The target is the outer membrane lipoprotein carrier protein LolA from Clostridiaceae.

Target sequence: MTRFKKMKSYSCNVEYTIKNPRCTTVQKATLKSEGQGNIELKFDDGRIFKYSNKDIVLSNENTKEKFTLSKEFDKFYKLSFMENIRELLLLNGENMKVIYNKEKSLGYLEIEYQLYDNNKELNKCKLFINTENSIPVEMIIFDDTGEERIKVDYSNFVVSKLVR

Starting minibinder: MKEFFKILKKGETDMTEEEEREFLRENYKKFSKEELKENYDFLALILLPNDDDLYVKIFQRIKELE

Co-folded model of the target and the binder:
Amino acid sequence: MTRFKKMKSYSCNVEYTIKNPRCTTVQKATLKSEGQGNIELKFDDGRIFKYSNKDIVLSNENTKEKFTLSKEFDKFYKLSFMENIRELLLLNGENMKVIYNKEKSLGYLEIEYQLYDNNKELNKCKLFINTENSIPVEMIIFDDTGEERIKVDYSNFVVSKLVR
Amino acid sequence: MKEFFKILKKGETDMTEEEEREFLRENYKKFSKEELKENYDFLALILLPNDDDLYVKIFQRIKELE
Repeated sequence: MTRFKKMKSYSCNVEYTIKNPRCTTVQKATLKSEGQGNIELKFDDGRIFKYSNKDIVLSNENTKEKFTLSKEFDKFYKLSFMENIRELLLLNGENMKVIYNKEKSLGYLEIEYQLYDNNKELNKCKLFINTENSIPVEMIIFDDTGEERIKVDYSNFVVSKLVR
Repeated sequence: MKEFFKILKKGETDMTEEEEREFLRENYKKFSKEELKENYDFLALILLPNDDDLYVKIFQRIKELE
């Protein structure tokens, strides 16, 4: 937990598994945060989302189209960002459920917390953190019936700078 | 148009996924602001990963109607 508060910049690879009644889609991306609200999510298919304090700039390397959109545009990729997780954990406070698990000789913290967007499709999260380094491994987002809707798998996580 | 989202959320449709997206592409302007906003979170799950161009059009349509 303390490392999330101190983390200023980081990078990682993310794999999104997104489920809806019609299909399951898997997407791979590189996530890079430079601090101060500047985040880049670059998908292997050429889509690039650039987040700032003001907006989201969506571009595509293949088409060269570019859109500037308000922050409301992104309903779920942002939930995977450490900045968003940190904010939500603070908002949840004592309502978080924290469980220590051990699987295949690896220790995990499982943190369960609510999403407050009145979104029936994206209601609750489980975040799995490696206890040895406090780096996230996986996040699962559930709808209000308990069905898994989004899974985020983190790899190659590098913390570039800590505040202190 | 209310029936379209109900059927889509249940996954009980004769249409293929592509036909559903084409219906939305041809008809999204016929939905009210309220219909689009009520279903926007669901549309995010199906369109943002698979057809972000259509999702941008719907997002911009909601803003236009504000």

All structures and binding effects described here come from computation, so they are predictions, not laboratory findings.

## Round 1

In the starting binder, Thr16 grazes target Arg22, Asp41 forms a salt bridge with target Lys75, Phe42 rests on target Pro21 and Glu121, and Ala44 meets target Lys75 and Phe76. What follows from Thr16Trp, Asp41Ala, Phe42Arg and Ala44Asp together?

Prediction: The variant badly underperforms the start in silico, with no reliable binding arrangement. Losing the salt bridge and placing a charge beside Phe76 may both contribute.

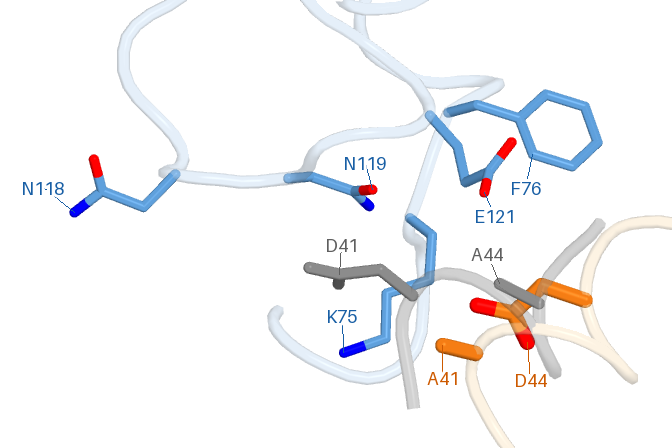
Ala44Asp and Asp41Ala near target Lys75, Phe76 and Asn119, with old side chains gray, new ones orange and target residues blue. Each close-up shows one of several predicted models, with close polar atoms joined by dashes; the text counts only contacts that most of the models share.

## Round 2

What about Leu8His, Glu17Arg, Leu48Ile and Gln60Asn? On the target, the old residues respectively touch Arg22, meet Cys23, nestle among Phe49, Phe73, Phe76 and Tyr77, and skim Phe67 and Leu69.

Prediction: The effect is strongly negative. No dependable complex emerges, so contacts cannot identify the cause.

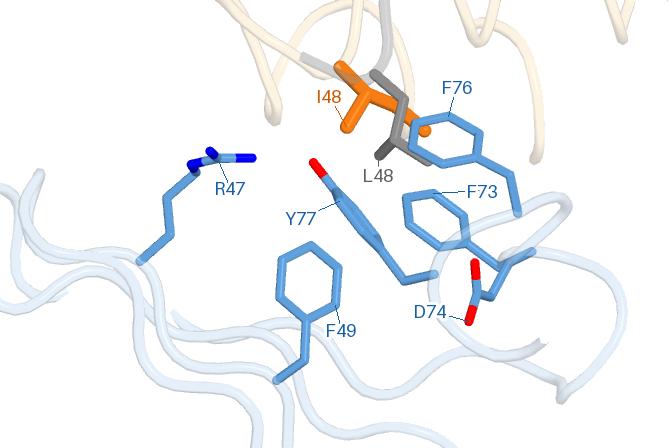
Leu48Ile beside target Phe49, Phe73, Phe76 and Tyr77.

## Round 3

Binder helix 3 presents Phe42 to target Pro21 and Glu121, Ala44 and Leu48 to target Phe76, and Pro49 to target Ile18 and Phe76. How do Phe42His, Ala44Gly, Leu48Ile and Pro49Ala fare?

Prediction: This is a better predicted binder and becomes the running best. His42 adds a hydrogen bond to target Glu121, Gly44 hardly reaches Phe76, Ile48 keeps Phe76 and Tyr77, and Ala49 lies against target Thr25 and Gln27. Elsewhere, binder Asp52 gains a salt bridge to target Arg47. The helix may seat more comfortably, though no single mutation can take credit. Leu48Ile is evidently acceptable in this company.

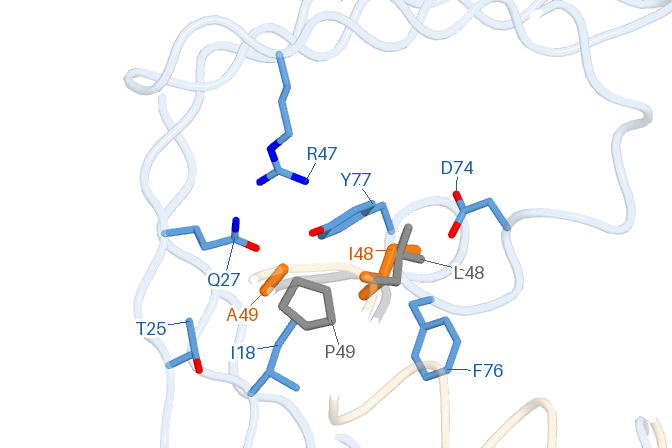
Leu48Ile and Pro49Ala near target Thr25, Gln27, Phe76 and Tyr77.

## Round 4

Binder Asp41 pairs with target Lys75, Leu45 contacts target Phe76 and Ile150, Ile46 touches target Asn20, and Tyr55 leans on target Phe73 and Phe76. Where do Asp41Ser, Leu45Lys, Ile46Met and Tyr55Ala lead?

Prediction: To a much poorer predicted binder that the model cannot place with confidence. Charging one hydrophobic contact while trimming another probably costs packing around Phe76.

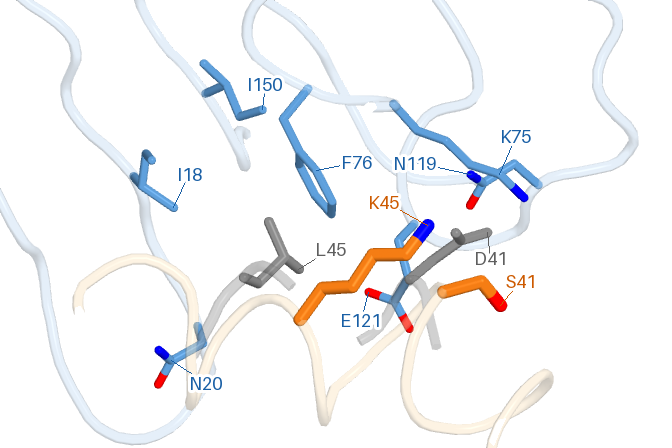
Leu45Lys and Asp41Ser, overlaid on the earlier pose, near target Lys75, Phe76 and Ile150.

## Round 5

What happens with Lys9Arg, Leu45Val, Ala49Arg and Asn50Gln? Binder Lys9 brushes target Pro21, Leu45 reaches target Phe76 and Ile150, Ala49 sits on target Thr25 and Gln27, and Asn50 hydrogen-bonds to Thr25.

Prediction: The variant underperforms the running best in silico by a wide margin. Arg9 gains a salt bridge to target Glu121, but Val45 loses Phe76 and Ile150, Arg49 makes only glancing contact, and Gln50 finds no lasting partner. The losses along helix 3 likely outweigh the new charge pair.

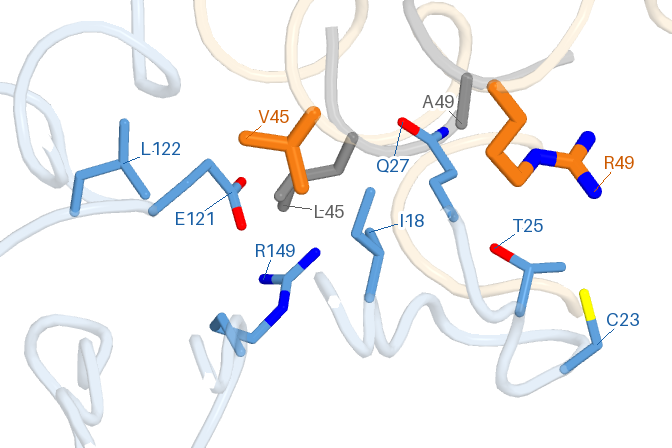
Leu45Val and Ala49Arg near target Thr25, Gln27, Glu121 and Leu122.

## Round 6

Binder Glu20, Asp52 and Lys63 form salt bridges with target Arg22, Arg47 and Glu72, respectively, while Tyr40 hydrogen-bonds to the target's Phe73 backbone. How do Glu20Pro, Tyr40Ile, Asp52Ser and Lys63Tyr change things?

Prediction: The effect is negative. Ile40 now touches target Lys75, but the hydrogen bond and all three bridges disappear, probably with too little to replace them.

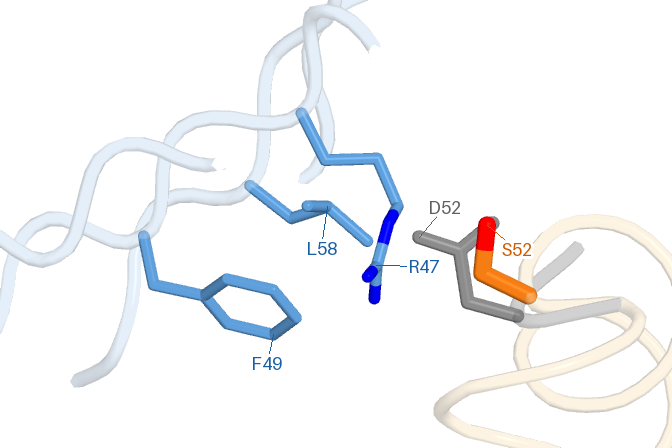
Asp52Ser beside target Arg47, Phe49 and Leu58.

## Round 7

Asp52, in binder helix 4, pairs with target Arg47 and touches target Leu58. What does Asp52Ile do alone?

Prediction: It outperforms the running best in silico and takes its place. Ile52 packs against target Arg47, Phe49, Leu58 and Phe73. These surroundings are largely nonpolar, so filling them with a hydrophobic side chain appears to be worth more than the salt bridge.

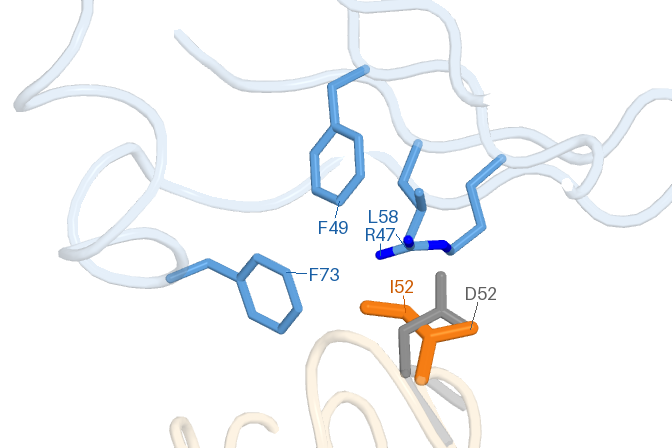
Asp52Ile among target Arg47, Phe49, Leu58 and Phe73.

## Round 8

What comes of Glu20Gln, Leu45Arg, Ile46Thr and Ala49Arg? On the target, Glu20 pairs with Arg22, Leu45 contacts Ile18, Phe76 and Ile150, Ile46 meets Asn20, and Ala49 meets Thr25 and Gln27.

Prediction: A large negative effect, leaving no trustworthy model of the complex. Two long, charged side chains may fit poorly where leucine and alanine sat.

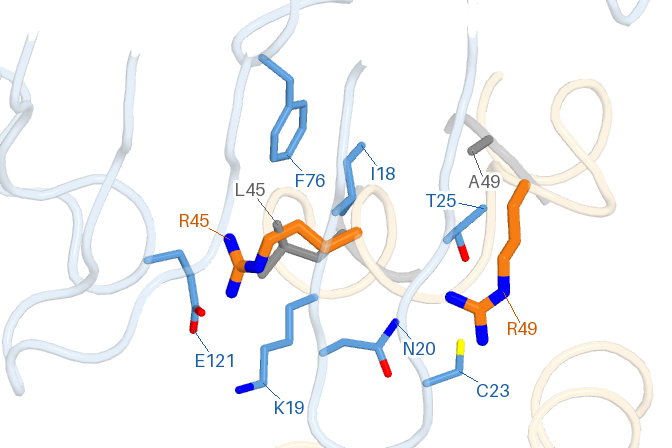
Leu45Arg and Ala49Arg, overlaid on the earlier pose, near target Ile18, Thr25 and Phe76.

## Round 9

Met15, in a binder loop, hydrogen-bonds to target Arg22 through its backbone. How does Met15Leu compare?

Prediction: The effect is neutral, and methionine stays. Leucine keeps the bond, as expected for a contact made by the main chain.

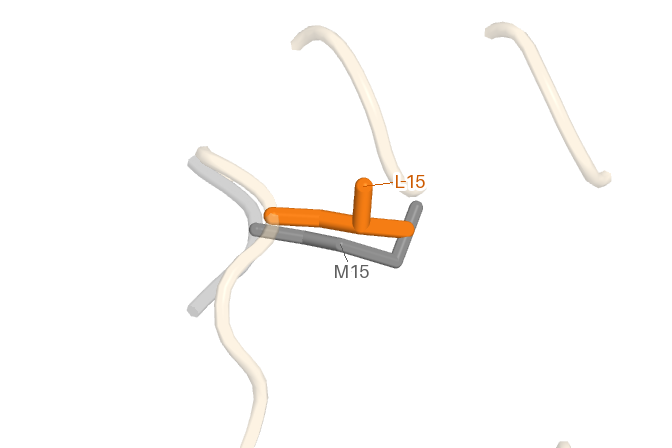
Met15Leu, with no target residue near enough to be drawn.

## Round 10

Binder Met15 and Thr16 adjoin target Arg22, Ile52 fills the site by target Phe49 and Phe73, and Tyr55 spans target Phe73 and Phe76. What do Met15Phe, Thr16Ser, Ile52Val and Tyr55Asn bring?

Prediction: The result is a poorer predicted binder. The loop contacts persist, but Val52 no longer reaches Phe49 or Phe73, and Asn55 loses Phe76. Thinner coverage of the aromatic patch is the likely reason.

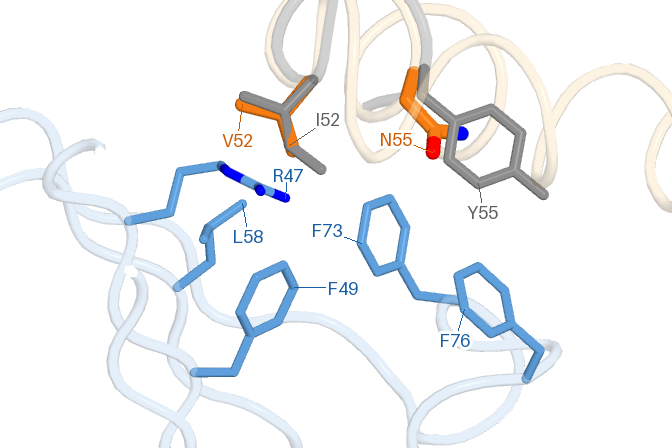
Ile52Val and Tyr55Asn near target Phe49, Leu58, Phe73 and Phe76.

## Round 11

How does the binder take Asp41Tyr, Gly44Leu, Val56Thr and Lys63His? Asp41 and Lys63 pair with target Lys75 and Glu72, Gly44 skims target Phe76, and Val56 contacts target Phe67, Leu69 and Phe73.

Prediction: It severely underperforms in silico, and its position on the target is uncertain. Crowding at binder position 44, a hydroxyl in a nonpolar site and the removal of charged partners are all possible causes.

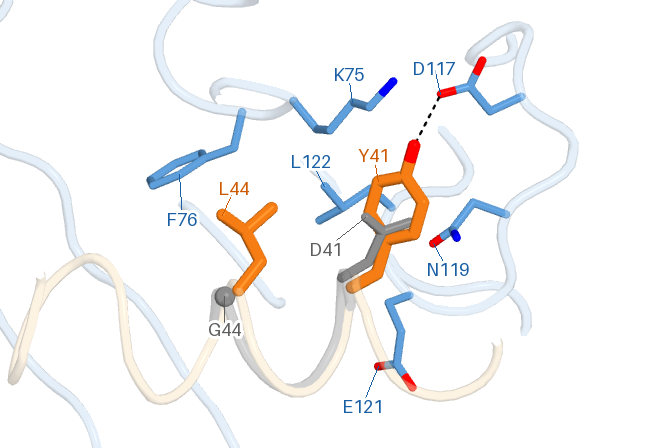
Asp41Tyr and Gly44Leu near target Lys75, Phe76 and Asn119.

## Round 12

Binder Ile46 rests against target Asn20. What is the effect of Ile46Val?

Prediction: There is no clear change, so isoleucine remains. Valine also reaches Asn20, suggesting that the extra carbon adds little.

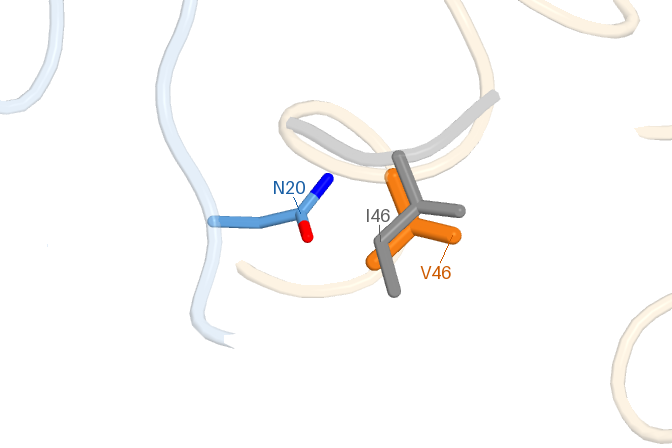
Ile46Val beside target Asn20.

## Round 13

Binder His42 lies against target Pro21 and Glu121. Does His42Tyr shift the balance?

Prediction: The two perform about equally in silico, and histidine is retained. Tyrosine touches the same pair, so either flat ring seems to serve.

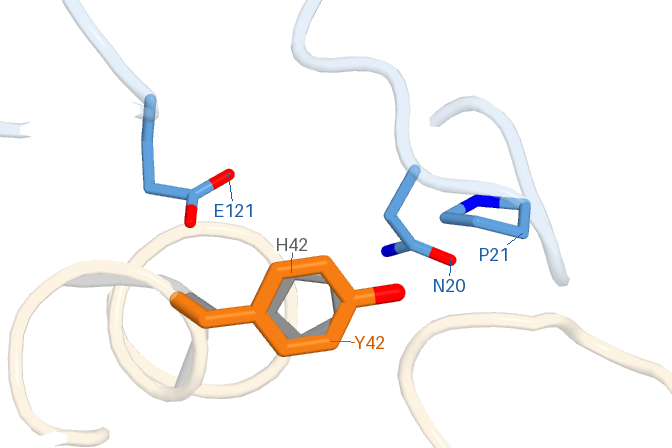
His42Tyr near target Pro21 and Glu121.

## Round 14

Binder Asp41 has a salt bridge to target Lys75 and a hydrogen bond to target Asn119. What does Asp41His do?

Prediction: The effect is roughly neutral, and aspartate stays. His41 hydrogen-bonds to target Asp117 and Asn119 and rests against Lys75, Glu121 and Leu122, which may offset the lost bridge.

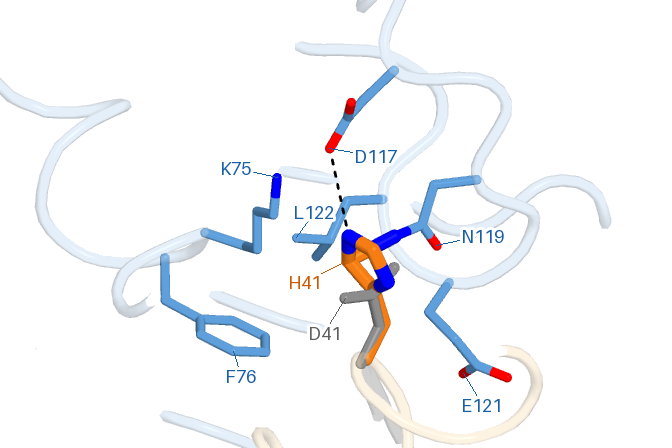
Asp41His among target Lys75, Asp117, Asn119 and Glu121.

## Round 15

What about Glu20Tyr, His42Arg, Gly44Tyr and Leu45Arg? On the target, Glu20 pairs with Arg22, His42 meets Pro21 and Glu121, Gly44 brushes Phe76, and Leu45 contacts Ile18, Phe76 and Ile150.

Prediction: This is a far poorer predicted binder, without a credible docked structure. Added bulk and charge near Phe76 may keep helix 3 from settling.

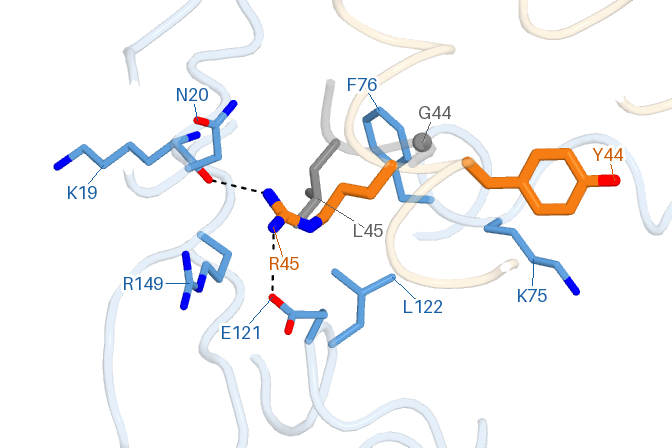
Leu45Arg and Gly44Tyr near target Lys75, Phe76 and Arg149.

## Round 16

The backbone of binder Met15 hydrogen-bonds to target Arg22. How does Met15Ser fare?

Prediction: It is level with the running best in silico and is not adopted. Serine keeps that bond and adds another to Arg22, while binder Glu17 loses contact with target Cys23. This side chain appears to matter little.

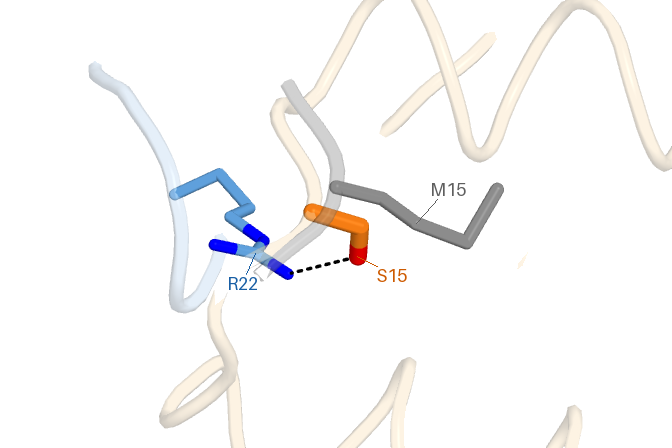
Met15Ser beside target Arg22.

## Round 17

Binder Ile48 touches target Tyr77, and its backbone hydrogen-bonds to target Arg47. What follows from Ile48Tyr?

Prediction: The effect is strongly negative, although Tyr48 adds hydrogen bonds to target Asp74 and the Phe73 backbone and contacts Phe76. Binder Asp41 loses its bridge to target Lys75, and Asn50 its bond to target Thr25. The large ring may nudge helix 3 out of place, so new hydrogen bonds are no guarantee of a gain.

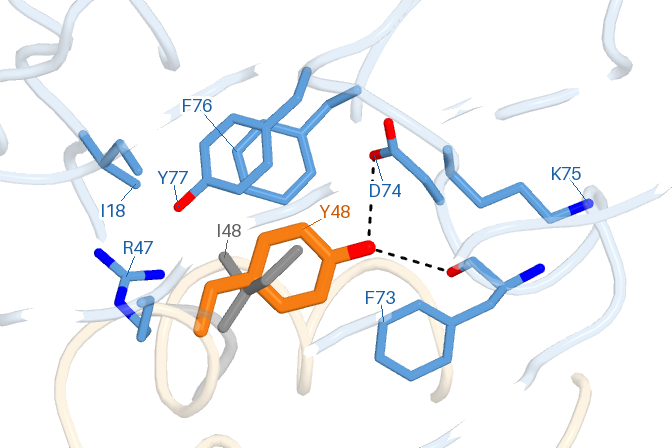
Ile48Tyr among target Phe73, Asp74, Phe76 and Tyr77.

## Round 18

Binder Ala49 sits against target Thr25 and Gln27. What does Ala49Gly change?

Prediction: It is a comparable predicted binder, and alanine is kept. Glycine makes only faint contacts, and binder Leu45 and Asn50 lose hydrogen bonds to target Asn20 and Thr25. The contacts do not explain why this costs so little.

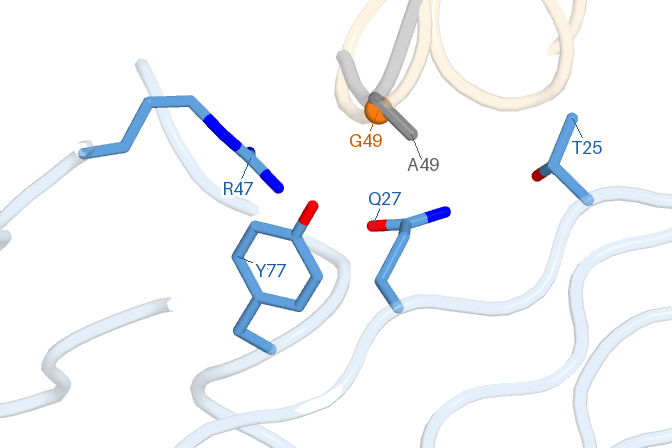
Ala49Gly near target Thr25, Gln27, Arg47 and Tyr77.

## What the predictions favor

The overall best is the round 7 design, carrying Phe42His, Ala44Gly, Leu48Ile, Pro49Ala and Asp52Ile. It far outperforms the start in silico, with a confidently modelled interface.

Final sequence: MKEFFKILKKGETDMTEEEEREFLRENYKKFSKEELKENYDHLGLILIANDIDLYVKIFQRIKELE

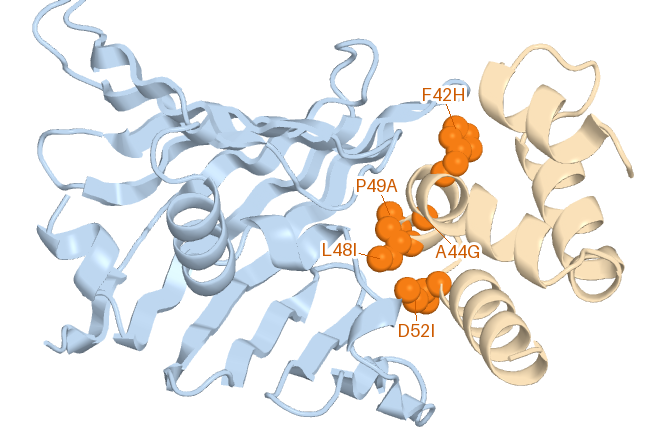
The final complex, with the target pale blue, the binder pale orange and side chains that differ from the start as orange spheres.

The predictions favor hydrophobic coverage by binder helices 3 and 4. Leu45 and Ile48 meet target Ile18, Phe76, Tyr77 and Ile150, while Ile52, Tyr55, Val56 and Phe59 surround target Phe73. The clearest single gain comes from isoleucine in place of aspartate at binder position 52.

Around this core, the binder fares well with small residues at 44 and 49, histidine or tyrosine at 42, and aspartate or histidine at 41. Glu20 and Lys63 supply charged partners for target Arg22 and Glu72, though neither is tested alone. Binder position 15 is permissive, and 46 accepts isoleucine or valine.

The firmest thing to avoid is tyrosine at binder position 48. On weaker evidence, drawn only from combined mutations, the predictions also disfavor charged or shorter side chains at 45, larger ones at 44, arginine at 42 or 49, and smaller ones at 52 or 55.